Client: How does a binder grip a site made mostly of loops, where leucines, phenylalanines, prolines and cysteines mingle with charged side chains and backbone groups? The target is a thiol:disulfide interchange protein DsbD N-terminal domain-containing protein from Acidobacteriaceae.

The target sequence is: MKLFALAAFLAASAVPMGRAQDVAFENASKPKTYLVYAAEPQTIAAGKRAVVELHFKVQDGFHVNSHTPKSELLIPTNLKLDAADGVKAAALEYPAGVPYSFSFEPNEKLDVYQGAFIVKLPVMATRGEHVLTGTLRYQACDHAACYPPKTLPVQVMFTAK

The starting design, an 85-residue minibinder, is: GKKRKIKLNDLVFFVTMFMYQADYTNEEGYEKIKKRFLKVIRLAEDLEEAKEIIKEKIEEEKERGADDKGALKLLEDILEELEKE

Consultant: It has to cover greasy surface without stranding polar groups away from water. All the structures here are predicted, and the effects on binding are computed from them rather than measured.

Client: The binder's Y20, in its first helix, lies against the target's P148 and P149. What does Y20H do?

Consultant: Predicted binding is improved, making this variant the running best. Histidine rests on the same prolines. A flat ring plausibly suits them, though the contacts don't explain the gain over tyrosine.

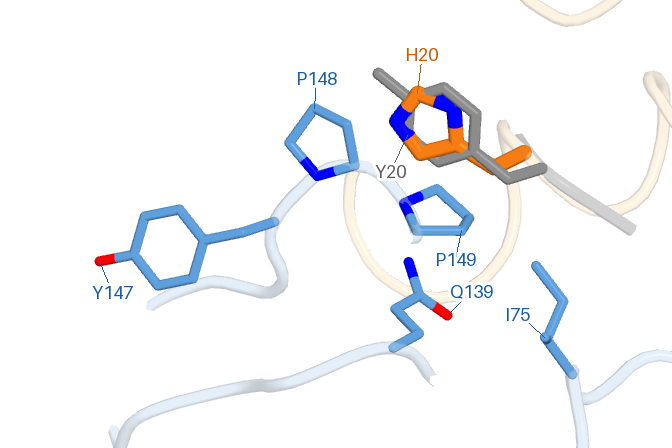
Y20H near the target's P148 and P149, with the old side chain gray, the new one orange and target residues blue. In every panel, a dashed line is a polar contact in that particular model; only those that persist from model to model count as bonds in the text.

Client: The binder's loop residue Y24 touches the target's I75 and R137, and R64 in its third helix touches P148. What about Y24D with R64Y?

Consultant: That variant is far less likely to bind, by the model, and is dropped. It has no reliable placement on the target, so I can neither describe new contacts nor tell from this pair which substitution is responsible.

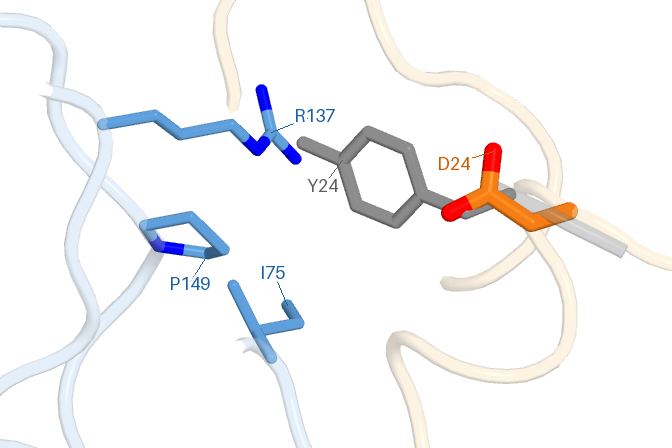
Y24D beside the target's I75, R137 and P149.

Client: In the first helix, F13 sits among the target's F102, C141 and H143 through C146, while M17 meets L74, F102, L110 and C146. How do F13Y and M17K fare together?

Consultant: Predicted binding is sharply reduced, so both are discarded. The model finds no convincing arrangement for the complex. Putting a hydroxyl and a charge into largely nonpolar surroundings could be costly, but their effects can't be separated.

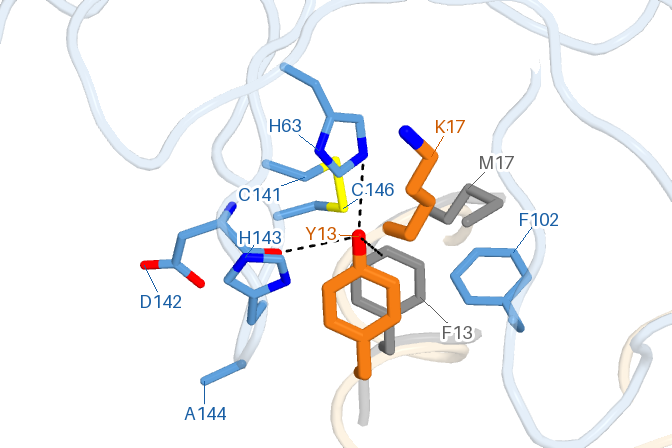
F13Y and M17K near the target's H63, F102, C141, H143 and C146.

Client: Q21, on the same helix, leans on the target's L73. And Q21K?

Consultant: By the model, it is more likely to bind, and K21 joins H20 in the running best. Lysine still touches L73. Its hydrocarbon stem may suit leucine better, and its charge may complement the target's nearby E72, although no salt bridge appears.

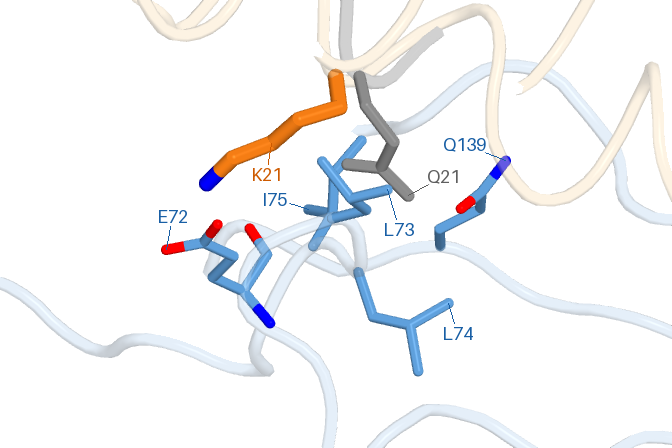
Q21K with the target's E72, L73, L74 and I75.

Client: The binder's V12, also in the first helix, only grazes the target's A144 and A145. What happens with V12A?

Consultant: Predicted binding is reduced, and valine stays. Alanine makes no lasting contact with the target. Perhaps even that light touch helps, or valine supports the binder's own fold.

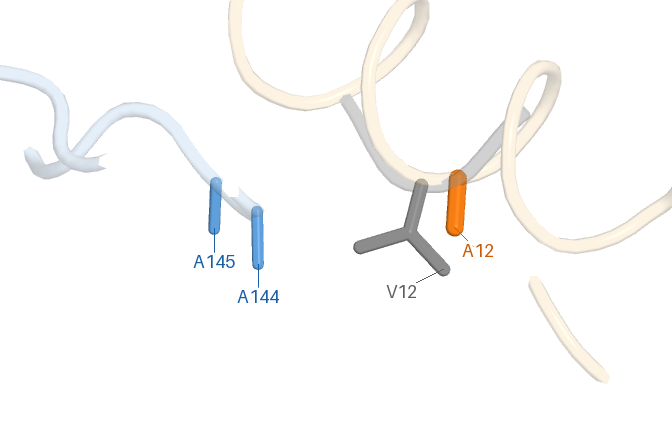
V12A opposite the target's A144 and A145.

Client: F18, further along that helix, covers the target's L73 and L74. What does F18V give?

Consultant: It gives improved predicted binding and a new running best. Valine touches only L73, and the binder's R36 loses its salt bridge to the target's E105. Those losses don't explain a gain, though a smaller side chain might let the helix settle more comfortably.

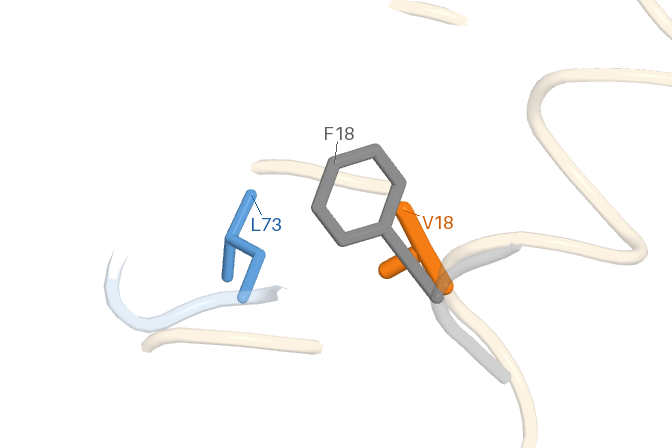
F18V near the target's L73, with the old binder laid onto the new pose.

Client: The binder's M17 now contacts the target's L74, L110 and C146, and H20 lies on P148 and P149. Suppose M17A and H20F go in together?

Consultant: The pair is more likely to bind, by the model, so the running best takes both. A17 touches just C146, and F20 keeps the prolines. Elsewhere, the binder's F13 reaches the target's L110, and its R4 reaches P106. Alanine may make room for F13 while phenylalanine offers the prolines a greasier face, but neither earns the credit alone.

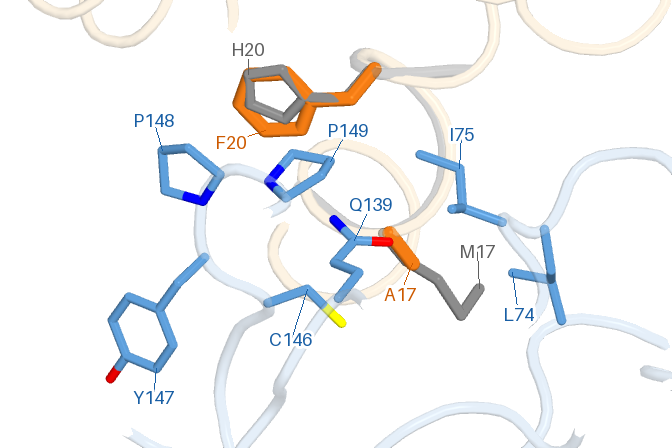
H20F and M17A near the target's L74, C146, P148 and P149.

Client: With the binder's A17 resting on the target's C146, what does A17T do?

Consultant: Predicted binding is greatly reduced, so alanine remains. Threonine touches the target's L74 and F104 as well as C146, while the binder's R4 leaves P106. Earlier designs accommodated methionine, so size alone is a poor explanation. I suspect the hydroxyl or the branching next to the helix backbone.

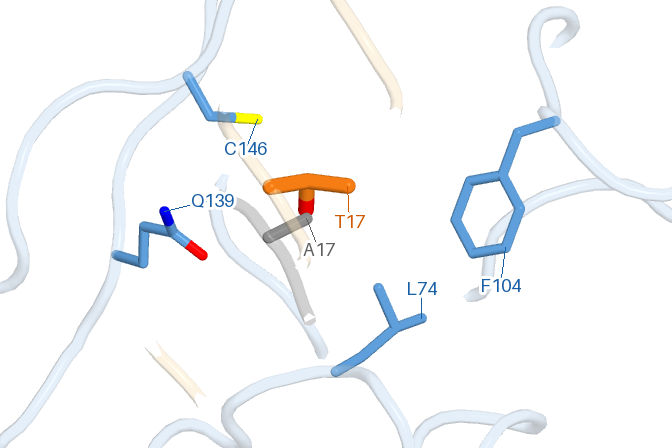
A17T among the target's L74, F104, Q139 and C146.

Client: The binder's F13 is surrounded by the target's H63, F102, L110, C141 and H143 through C146, and A17 touches C146. What about F13S with A17Q?

Consultant: The model makes this variant much less likely to bind, and it is set aside. Serine keeps F102 and hydrogen-bonds to the backbone of A144, but gives up the rest of the pocket. Glutamine meets L74, F102 and C146, and the binder's R4 again leaves P106. An emptied pocket and a poorly solvated amide could each contribute.

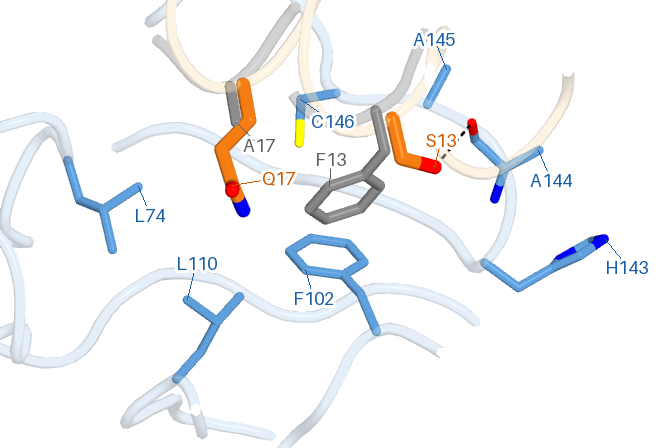
F13S and A17Q near the target's L74, F102, L110, A144 and C146.

Client: I6 is in a binder loop, with no regular target contact. How does I6V fare?

Consultant: Predicted binding is essentially unchanged, and the running best stands. Valine also stays clear of the target, which probably explains the indifference.

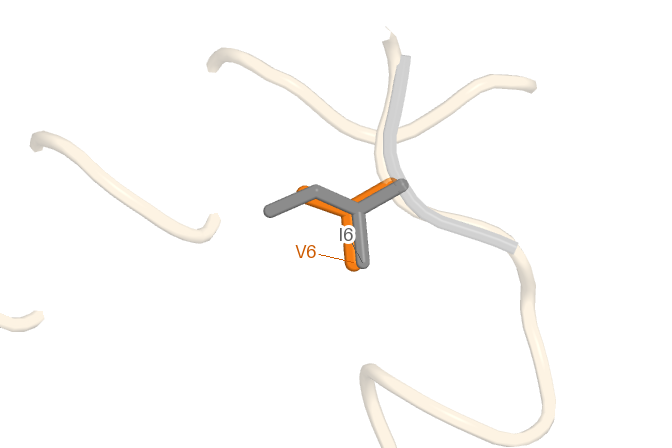
I6V, with no target residue close enough to draw.

Client: The binder's F20 lies against the target's P148 and P149. What follows from F20L?

Consultant: A large reduction in predicted binding follows, so phenylalanine is kept. The model can't place this variant with confidence. Tyrosine, histidine and phenylalanine all sat on these prolines, which suggests that an aromatic face matters more than greasiness alone.

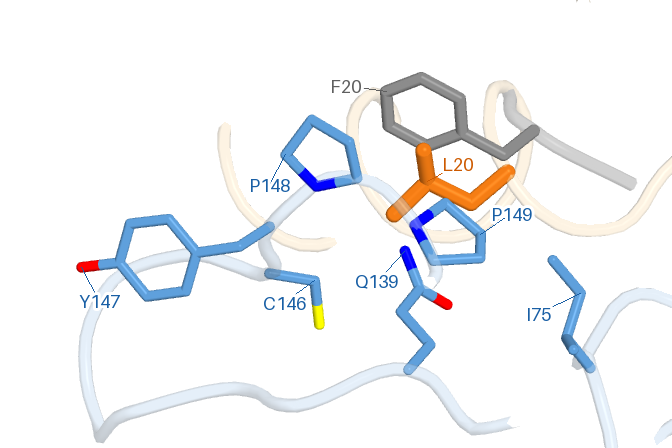
F20L near the target's P148 and P149, with the variant laid onto the earlier design's pose.

Client: D68, in another binder loop, has no consistent partner on the target. And D68L?

Consultant: It is about as likely to bind, by the model, and isn't adopted. Leucine just brushes the target's P148, while the binder's R4 loses P106. Both contacts look peripheral.

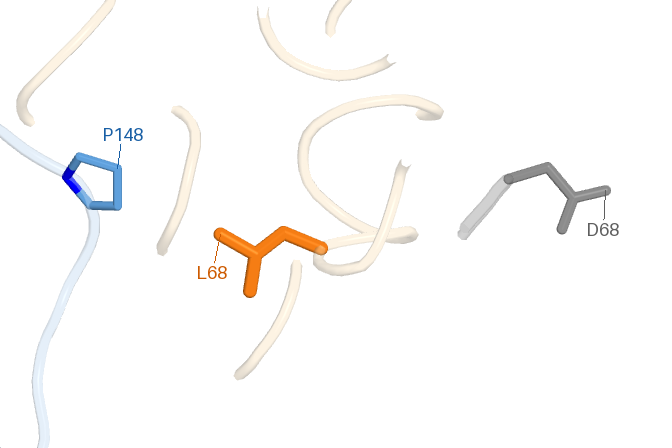
D68L near the target's P148, with the old binder laid onto the new pose.

Client: The binder's Y24 now touches the target's I75, R137 and P149, while L43 in the second helix has no stable contact. What about Y24D with L43R?

Consultant: Predicted binding hardly moves, so neither is carried forward. D24 forms a salt bridge with the target's R137, and R43 forms one with E105. The tyrosine's packing goes, as does a hydrogen bond from the binder's K21 to the target's L74 backbone. The gains and losses may cancel.

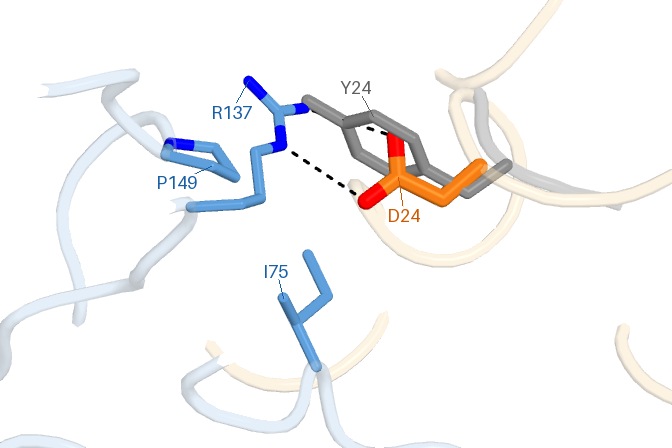
Y24D by the target's I75, R137 and P149.

Client: The binder's loop residue K5 doesn't regularly meet the target. What does K5L change?

Consultant: Very little in predicted binding, and lysine stays. Leucine finds no target partner either, so the added hydrophobic surface presumably goes unused.

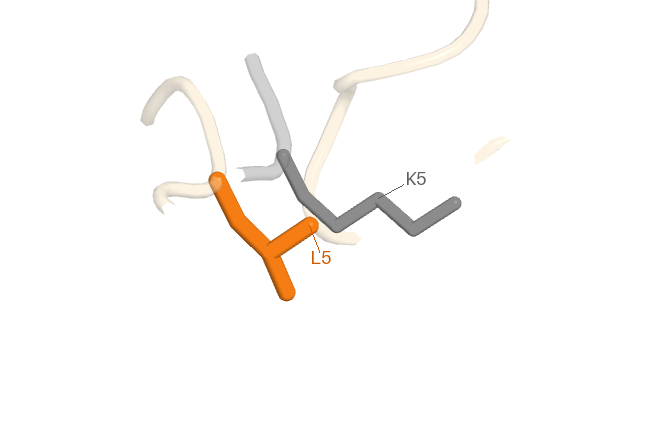
K5L, with no target residue within drawing range.

Client: Take the binder's Y24, still on the target's I75, R137 and P149, and D67, a loop residue without lasting contact. How does Y24D with D67E do?

Consultant: Predicted binding is about level, leaving the running best as it is. D24 again pairs with R137, E67 finds no partner, and the binder's K32 loses its salt bridge to the target's E72. Since Y24D is tolerated in both these pairs, R64Y is the likelier cause of the earlier drop, although the surrounding design differed then.

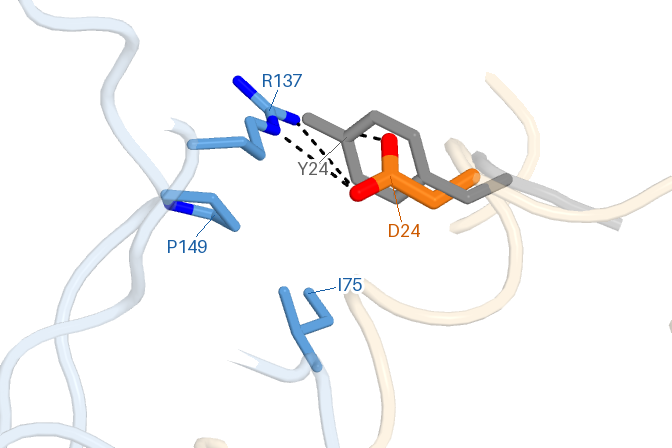
Y24D facing the target's I75, R137 and P149.

Client: T25, in the same binder loop as Y24, has no persistent target contact. What about T25V?

Consultant: The model sees no real change in binding, so threonine is retained. Valine has a similar shape and likewise doesn't engage the target.

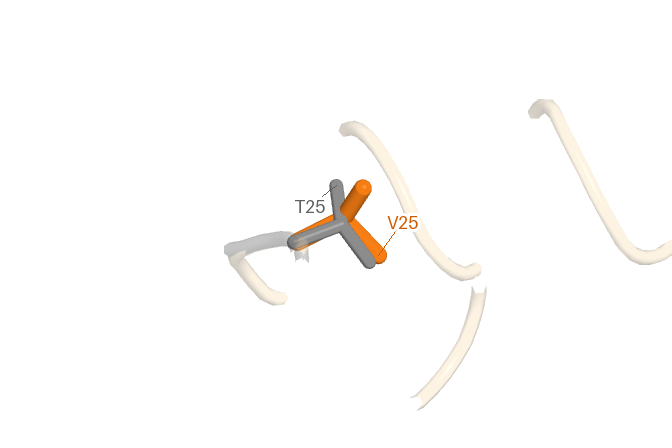
T25V, with no target residue near enough to show.

Client: Which design comes out best overall?

Consultant: The one carrying M17A, F18V, Y20F and Q21K. It has a confidently modelled interface and is predicted to be far more likely to bind than the start.

Its sequence is: GKKRKIKLNDLVFFVTAVMFKADYTNEEGYEKIKKRFLKVIRLAEDLEEAKEIIKEKIEEEKERGADDKGALKLLEDILEELEKE

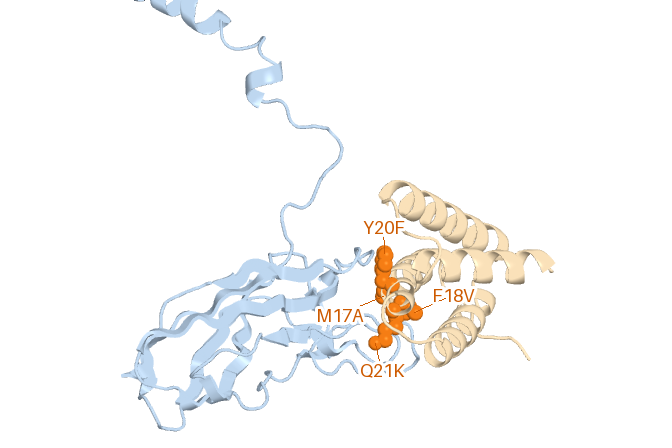
The whole final complex, with the target pale blue, the binder pale orange and side chains that differ from the start as orange spheres.

Client: So what does this target want from a binder?

Consultant: The predictions favor a helix with an aromatic ring at binder position 20, on the target's P148 and P149, and phenylalanine at 13, in the pocket by F102 and C141, though 13 is only ever changed alongside 17. Between them, they favor alanine at 17 against C146. They also prefer valine at 12 and 18, and lysine at 21, with the latter two meeting the target's L73.

The binder's F14 on the target's F104, and T16 hydrogen-bonding to Q139 and C146, also contribute contacts but go untested. So do the binder's K32 and R36, which pair with target glutamates. R64, on P148, seems prudent to keep.

The predictions argue against leucine at binder position 20, polar side chains at 17 and probably 13, and trimming 12 to alanine. Extra salt bridges at the rim and substitutions in loops away from the target bring no predicted gain.